# Mutating a minibinder against a Clostridium PTS fructose transporter subunit IIA

Target, PTS fructose transporter subunit IIA: MMNVILAVKGEQAMVGMIITGHGNFASGLLSALKLLLGEPPLVWAVDFSEDQSTDELKENLLKAVSHSEESILILADIKGGSPYNQSVLIKSELTKRNIEVVSGTNLPMLILGALERKDKTVEEVAKQVLVNGKAGIDQFILKTNLQTISDRDDGI

Starting binder, 88 residues: NSDDELRPMTAAEVQAEFEAILEEYRDELDQMLPKYRDLAIQNIRETFEDIGASGMSKRNARRFMKRMGKQTVKDFYAESQKEIRRQQ

Modelled complex:
């Protein structure tokens, strides 16, 4: 057997990304991602609209998986919804593919996934997007409390 | 209504809701192929733990748990039944 097979995968490997969720969750997030990053390759949106059956949802997810022979990260909106459930079922059924499924998808997860997925396993990418997604959730806190200082009567 | 319904669920209450969903859908779960049943139960457990940890009121948490549990059983049951028919 020639050594060519080993060289081909190492340089061009890129985890594919499928965004899926209720309504326009997936297409809306993909629209935002494209605005920020241009046209990232191997990123697909699969919406689950009120007019679709779960069979149609599964068919569309399988079609998205079939667009690439690479490992696939499926990024779903919430646990226990049909987009998440069907993704877990697809992972369990396609045992010869490397598929990981995450939930709680936000834009920071997609940005990190799109920028850092080359030459990584899908397991590594899944872990990293979860860390970055959680890290991107925060509240602005005014450090000096300027509004409260102007309203206080402290007698000093 | 009551202050008891407005507080978050305890861990024991989350476990009780999980067991109640498994009992409510016992017949559907028993009809699934083992791999589909095991995944459905795993997904229900993880979903209920997340809802219970969310800070959601007991009333709202119970309503959401029931909805997500039902949807998970429905999705996994349908796929298991398709696989059973395909094997015939």
């Amino acid at each position: 057997m020639m050594n060519v097979i080993l060289a081909v995968k190492g340089e061009q490997a890129m985890v594919g990304m499928i965004i899926t969720g209720h309504g326009n969750f997936a297409s809306g997030l993909l629209s935002a991602l494209k605005l920020l990053l241009g046209e990232p390759p191997l990123v697909w949106a699969v919406d689950f609209s009120e007019d679709q059956s779960t069979d149609e949802l599964k068919e569309n997810l399988l079609k998205a998986v079939s667009h690439s022979e690479e490992s696939i990260l499926i990024l779903a909106d919430i646990k226990g919804g049909s987009p998440y459930n069907q993704s877990v079922l697809i992972k369990s059924e396609l045992t010869k593919r490397n598929i990981e499924v995450v939930s709680g998808t936000n834009l920071p997860m997609l940005i990190l996934g799109a920028l850092e997925r080359k030459d990584k396993t899908v397991e590594e990418v899944a872990k990293q997007v979860l860390v970055n997604g959680k890290a991107g959730i925060d509240q602005f806190i005014l450090k000096t409390n300027l509004q409260t200082i102007s309203d206080r009567d402290d007698g000093i | 209504n009551s202050d008891d319904e407005l507080r978050p669920m305890t861990a024991a209450e989350v476990q009780a809701e999980f067991e109640a969903i498994l009992e409510e859908y016992r017949d559907e779960l028993d009809q699934m192929l083992p791999k589909y049943r095991d995944l459905a139960i795993q997904n229900i457990r993880e979903t209920f733990e997340d809802i219970g940890a969310s800070g959601m009121s007991k009333r709202n948490a119970r309503r959401f748990m029931k909805r997500m549990g039902k949807q998970t059983v429905k999705d996994f049951y349908a796929e298991s039944q398709k696989e059973i028919r395909r094997q015939q």

The target site comprises a loop from Ile78 to Gly81 and the helical residues Thr54, Asp55, Ser82, Tyr84, Asn85, Gln86, Val88, Leu89, Ser92 and Glu93. The binder faces it with helices 2 and 3. Every structure and effect here is computed, and none is measured. Each mutant is built on the running best, initially the starting binder, and compared with it. All mutations are in the binder.

## p.Lys82Arg

If the binder undergoes p.Lys82Arg, its complex with the target is predicted to form less readily. Arginine keeps this helix 3 position's salt bridge to target Asp55, while binder Asp50 stops packing against target Lys79. These small differences do not clearly explain the decline. Lysine stays.

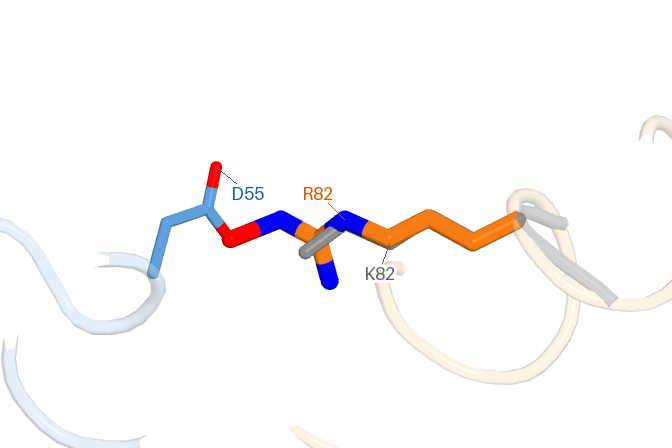
Close-up of p.Lys82Arg by target Asp55, with the old side chain gray, the new one orange and target residues blue. Throughout, dashed lines are the polar contacts of just the one model drawn; the description keeps to bonds found in a majority of the models.

## p.Glu46His and p.Glu79Thr

Engineered into the running best, p.Glu46His and p.Glu79Thr loosen predicted binding. On helix 3, binder Glu79 pairs with target Lys58 but lies near the like charges of target Asp55 and Glu93. Threonine sheds both the attraction and the repulsion, keeping contact with target Leu89. Binder Tyr36 gains packing on target Glu93, and binder Asp75 a hydrogen bond to target Gln86. On helix 2, His46 only grazes target Lys79. The contacts single out neither mutation, and both are dropped.

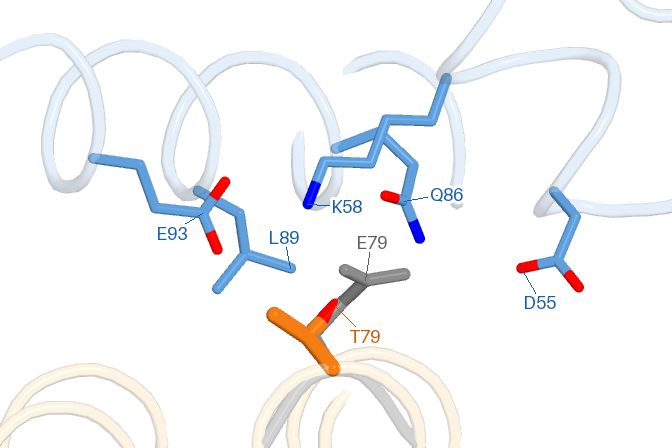
p.Glu79Thr with target Asp55, Lys58, Leu89 and Glu93.

## p.Leu39Val and p.Asp75Tyr

When p.Leu39Val and p.Asp75Tyr are applied, modelled binding weakens sharply, leaving no reliable placement on the target. Binder Leu39, on helix 2, only brushes target Ser92, whereas Asp75, on helix 3, hydrogen-bonds to target Ser82 and Asn85. Replacing that compact carboxylate with a ring is the likelier cause, though the pair cannot be separated. Neither is kept.

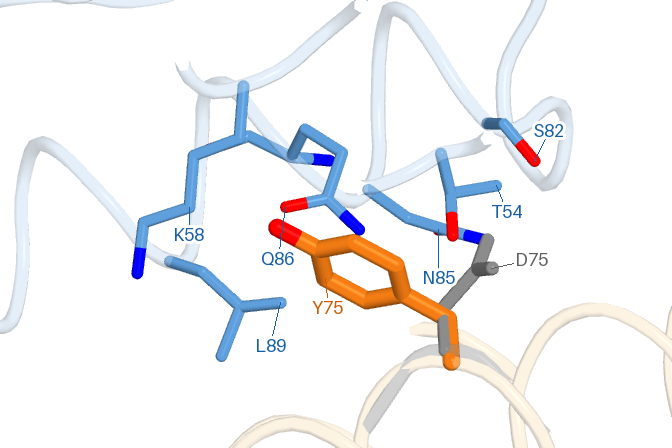
p.Asp75Tyr, laid onto the earlier design's pose, with target Ser82, Asn85 and Gln86.

## p.Lys74Gln and p.Glu79Ala

Given p.Lys74Gln and p.Glu79Ala, predicted binding rises. Position 74, on helix 3, makes no lasting target contact as either residue. Ala79 gives up the salt bridge to target Lys58, escapes the nearby acids and still rests on target Leu89. Binder Tyr36 gains packing on target Glu93, and binder Asp75 bonds to target Gln86.

The threonine mutant shows the same gains, so removing the charge is not the whole story. Alanine's small size and preference for helices may matter, as may the partner mutations. This mutant becomes the running best.

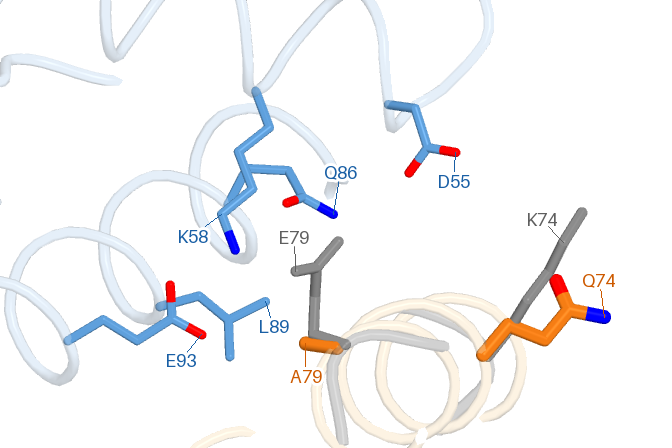
p.Glu79Ala and p.Lys74Gln with target Asp55, Lys58, Leu89 and Glu93.

## p.Met68Tyr and p.Ala79Tyr

For target binding, p.Met68Tyr with p.Ala79Tyr presumably makes the binder far inferior to the running best. No dependable complex emerges. On helix 3, Met68 had rested against target Gly80 and Ala79 against target Leu89. Either new ring could crowd the interface, and both are discarded.

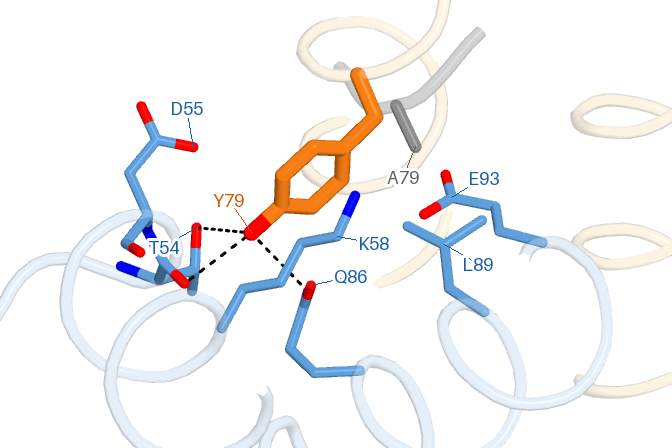
p.Ala79Tyr with target Lys58, Gln86, Leu89 and Glu93.

## p.Asp75Thr

If p.Asp75Thr goes ahead, the running best is expected to remain much the better binder. This mutation alone leaves the docking uncertain. Binder Asp75 hydrogen-bonds to target Ser82, Asn85 and Gln86, a network that threonine's shorter, uncharged side chain probably cannot sustain. Aspartate stays.

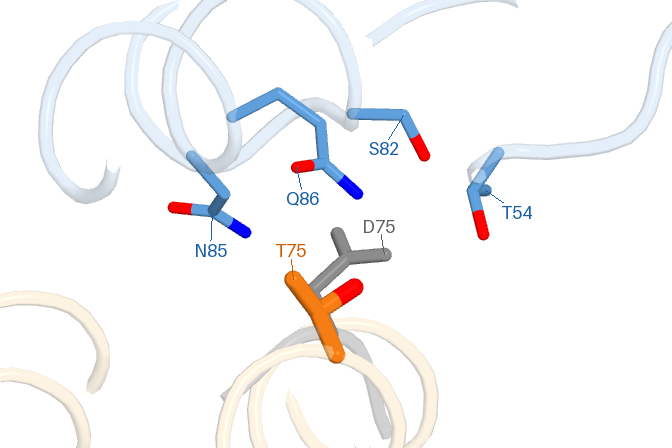
p.Asp75Thr with target Ser82, Asn85 and Gln86.

## p.Asn43Trp and p.Thr72Tyr

With p.Asn43Trp and p.Thr72Tyr, the modelled complex forms far less readily and has no trustworthy arrangement. Binder Asn43, on helix 2, had skimmed target Tyr84, Asn85 and Val88. Thr72, on helix 3, had packed against target Asn85 and hydrogen-bonded to it. Large rings may overfill this shared space, and tyrosine probably cannot reproduce threonine's bond. Neither is retained.

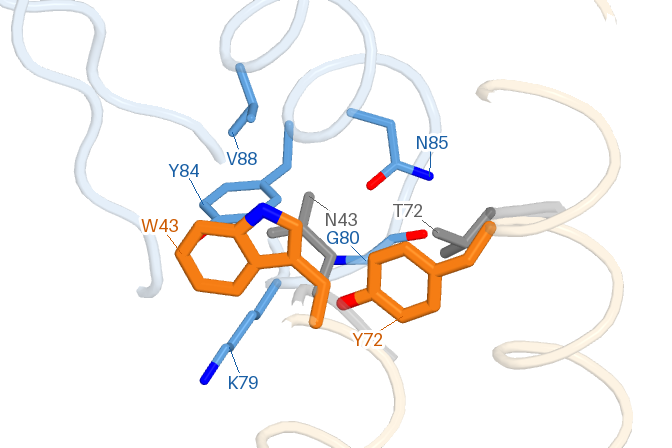
p.Thr72Tyr and p.Asn43Trp with target Gly80, Tyr84, Asn85 and Val88.

## p.Glu46Tyr and p.Ala79Arg

Introduced together, p.Glu46Tyr and p.Ala79Arg greatly loosen predicted binding. Binder Tyr46 remains peripheral. Arg79 forms a salt bridge with target Glu93 but approaches the positive target Lys58, and binder Leu39 gains contact with target Val88. Meanwhile, binder Tyr36 loses its packing on target Glu93, and binder Asp75 its bond to target Gln86. With both charges nearby, either sign at position 79 seems to meet some repulsion. The pair is dropped.

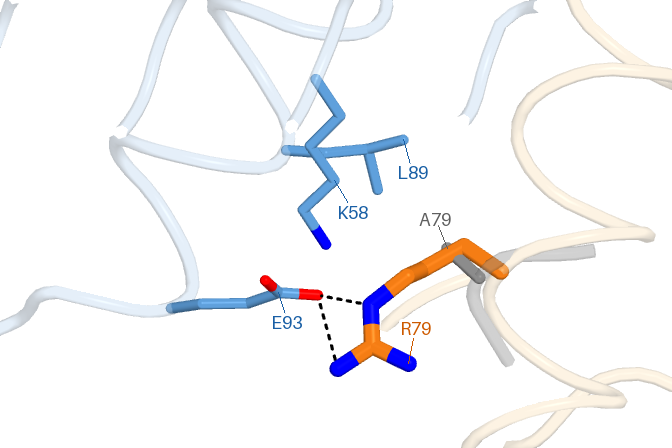
p.Ala79Arg with target Lys58, Leu89 and Glu93.

## p.Ala79Val

When p.Ala79Val is applied, the hold on the target should weaken, as modelled. Valine still touches target Leu89, and binder Leu39 gains packing on target Val88, so lost contacts do not explain it. Valine, like threonine, branches close to the backbone and may suit this helical position less well. Alanine stays.

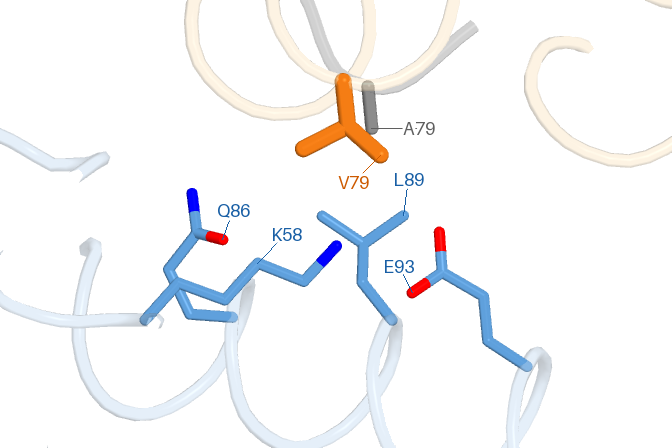
p.Ala79Val with target Lys58, Gln86, Leu89 and Glu93.

## p.Asp50Trp and p.Ala79Phe

Predicted binding, given p.Asp50Trp and p.Ala79Phe, drops steeply, and the binder finds no convincing position. Tryptophan removes the charge by which Asp50, on helix 2, pairs with target Lys79. Phenylalanine adds bulk beside target Leu89. Either could be responsible, and neither is kept.

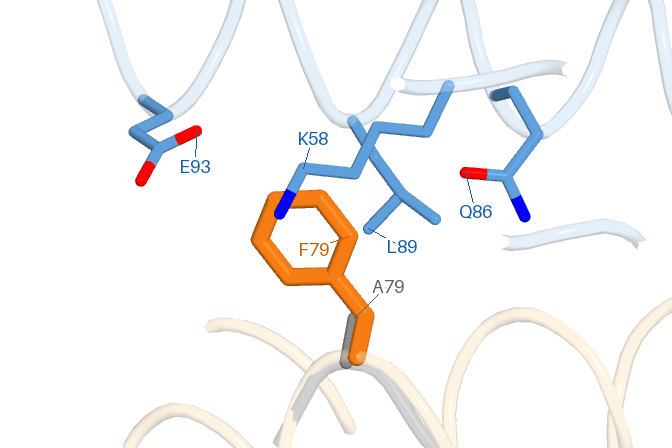
p.Ala79Phe with target Lys58, Gln86, Leu89 and Glu93.

## p.Tyr36Phe and p.Ala79Leu

As a partner for the target, the binder with p.Tyr36Phe and p.Ala79Leu is computed to be far inferior to the running best. Its orientation is unresolved. Phe36, on helix 2, lacks the hydroxyl that bonds to target Glu93. Leu79 is larger than alanine without being branched near the backbone, so size itself may be a problem there. Both are set aside.

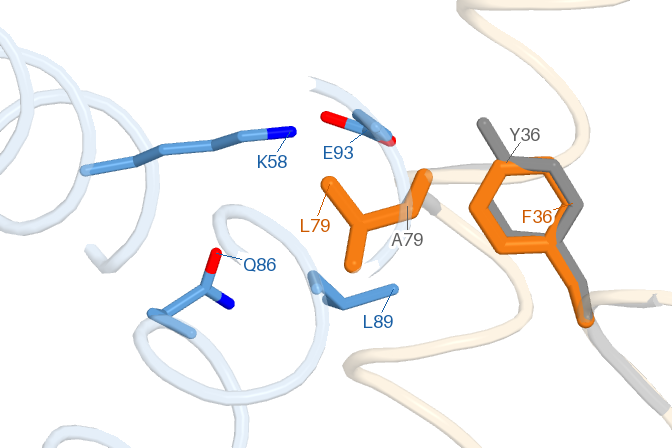
p.Tyr36Phe and p.Ala79Leu, laid onto the earlier design's pose, with target Leu89 and Glu93.

## p.Glu46Ala and p.Phe76Tyr

If p.Glu46Ala and p.Phe76Tyr go ahead, the running best is predicted to remain the better binder. Ala46 stays marginal. Phe76, on helix 3, packs against target Asn85, Val88 and Leu89. Tyrosine adds a hydrogen bond to the target Asn85 backbone but loses Val88. Binder Thr72 gains a bond to the target Gly80 backbone, while binder Tyr36 loses packing on target Glu93. The new bonds may not repay the lost packing, and the pair is dropped.

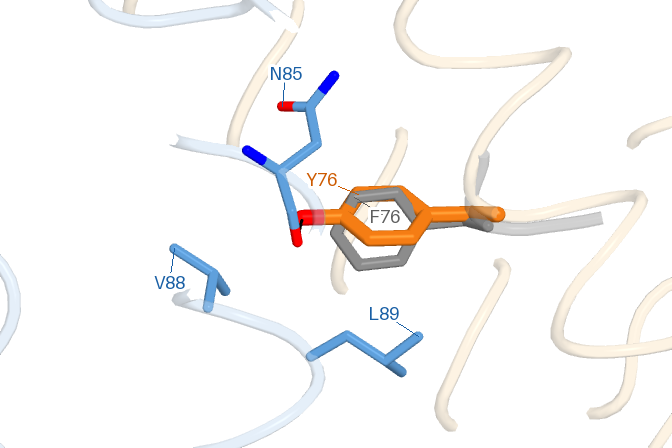
p.Phe76Tyr with target Asn85, Val88 and Leu89.

## p.Tyr36Met and p.Met68Phe

If the binder undergoes p.Tyr36Met and p.Met68Phe, the predicted complex forms less readily. Binder Phe68 reaches target Ile78 as well as Gly80. Met36 keeps target Leu89 but loses both the packing and the hydrogen bond with target Glu93. That loss plausibly outweighs the added loop contact, though neither mutation is tested alone. Neither carries forward.

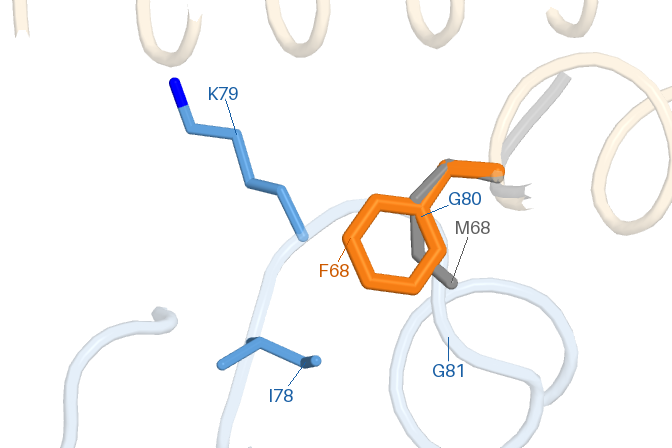
p.Met68Phe with target Ile78, Lys79, Gly80 and Gly81.

## p.Lys35Arg and p.Glu46Gln

Engineered into the running best, p.Lys35Arg and p.Glu46Gln roughly preserve predicted binding. Both sit on helix 2 at the rim of the interface. Arg35 lightly touches target Ser92 and now Glu93, while Gln46 skims target Lys79 and Tyr84 as glutamate did. Conservative changes to such faint contacts appear to matter little. The running best is unchanged.

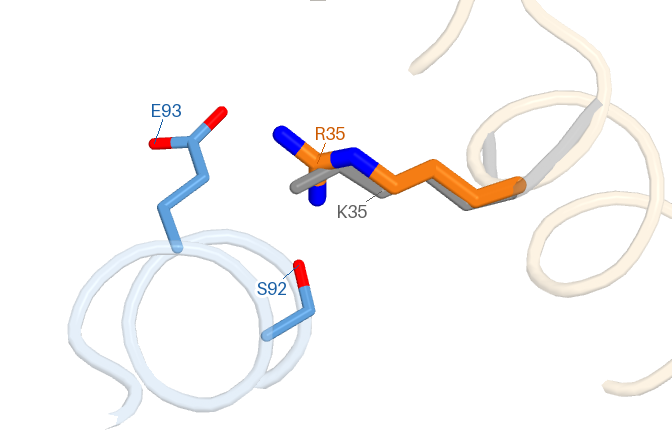
p.Lys35Arg with target Ser92 and Glu93.

## p.Ile44Val and p.Met68Leu

When p.Ile44Val and p.Met68Leu are applied, modelled binding strengthens. Binder Leu68 packs against target Ile78 as well as Gly80, and binder Thr72 gains a hydrogen bond to the target Gly80 backbone. Leucine thus reaches the loop's hydrophobic side chain without an aromatic ring's bulk. Position 44, on helix 2, has no persistent target contact before or after, but could contribute through the binder's own packing. Both join the running best.

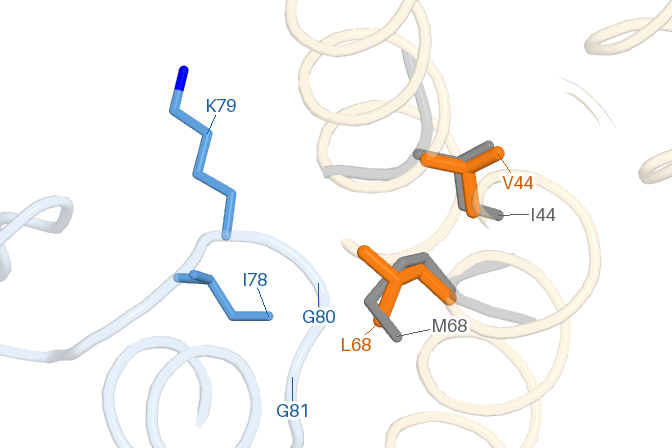
p.Met68Leu and p.Ile44Val with target Ile78 and Gly80.

## p.Gln71Ala and p.Ala79Leu

Given p.Gln71Ala and p.Ala79Leu, expected binding drops heavily, with no credible bound arrangement. Alanine cannot make the hydrogen bond from Gln71, on helix 3, to target Ser82. Leucine again enlarges binder position 79. Its recurrence casts suspicion on it, but each time a partner mutation also removes a hydrogen bond. Both are discarded.

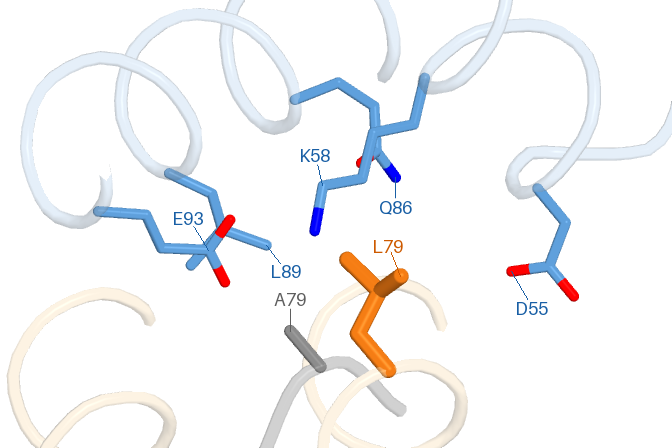
p.Ala79Leu with target Lys58, Gln86, Leu89 and Glu93.

## p.Asn43Ile

In terms of binding the target, p.Asn43Ile presumably makes the binder superior to the running best. Where asparagine only skimmed the surface, isoleucine packs against target Tyr84 and Val88, and binder Leu39 also settles onto Val88. Binder Lys35 loses its packing and backbone hydrogen bond at target Ser92, and binder Asp50 its packing on target Lys79. Covering the hydrophobic patch with a mid-sized side chain appears to be worth more than these losses. This mutant becomes the running best.

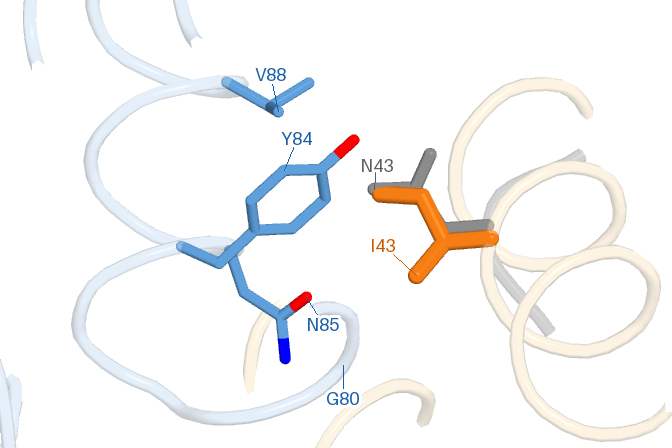
p.Asn43Ile with target Tyr84, Asn85 and Val88.

## p.Leu39Phe

If p.Leu39Phe goes ahead, the running best is computed to remain the better binder. Phenylalanine keeps contact with target Val88 and adds target Ser92, so the contacts alone do not account for the decline. The rigid ring may fit less comfortably. Leucine stays.

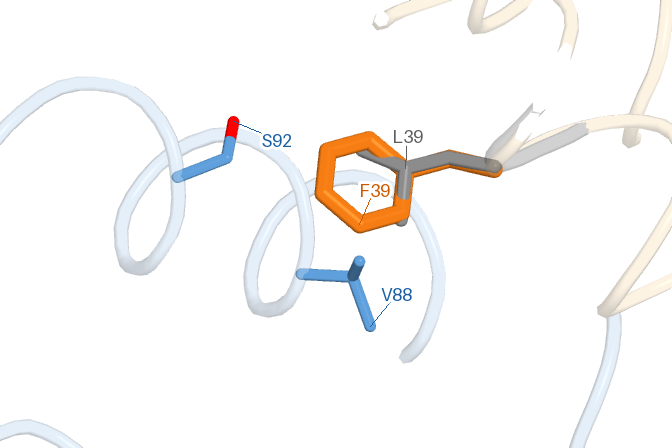
p.Leu39Phe with target Val88 and Ser92.

## The final design and what the target wants

The overall best carries p.Asn43Ile, p.Ile44Val, p.Met68Leu, p.Lys74Gln and p.Glu79Ala. It is predicted to bind far better than the starting binder, through a confidently modelled interface.

Final binder: NSDDELRPMTAAEVQAEFEAILEEYRDELDQMLPKYRDLAIQIVRETFEDIGASGMSKRNARRFMKRLGKQTVQDFYAASQKEIRRQQ

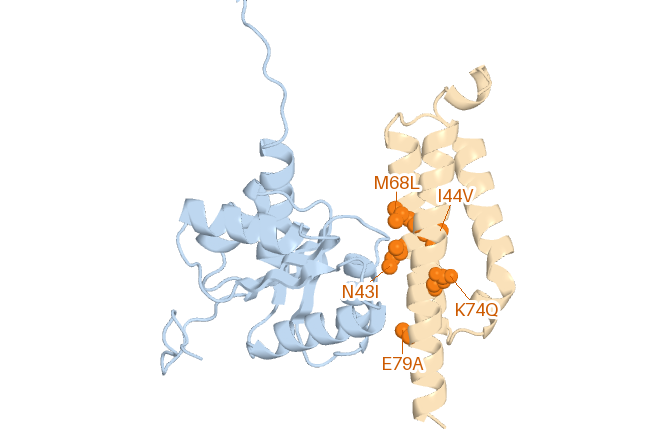
The whole final complex, with the target pale blue, the binder pale orange and side chains that differ from the start as orange spheres.

The predictions favor a polar center on binder helix 3. Asp75 bonds to target Ser82, Asn85 and Gln86, and even threonine is a very poor substitute. Beside it, Gln71 bonds to target Ser82, and Thr72 to target Asn85 and the Gly80 backbone.

Around that center, they favor fitted hydrophobic side chains: binder Ile43 on target Tyr84 and Val88, Leu39 on Val88, Leu68 on Ile78, and Phe76 on Val88 and Leu89. Binder position 79, between opposite target charges and against Leu89, does best as a small, neutral alanine.

At the edges, the favored design keeps binder Tyr36 bonded to target Glu93, and salt bridges from binder Asp50 to target Lys79 and from binder Lys82 to target Asp55. The evidence for Tyr36, Asp50, Leu68, Gln71, Thr72 and Phe76 comes from paired mutations and is less certain.

The predictions argue against disturbing the polar center, enlarging or charging binder position 79, and adding aromatic bulk at the interface. An extra contact or salt bridge is not enough if the side chain fits its surroundings poorly.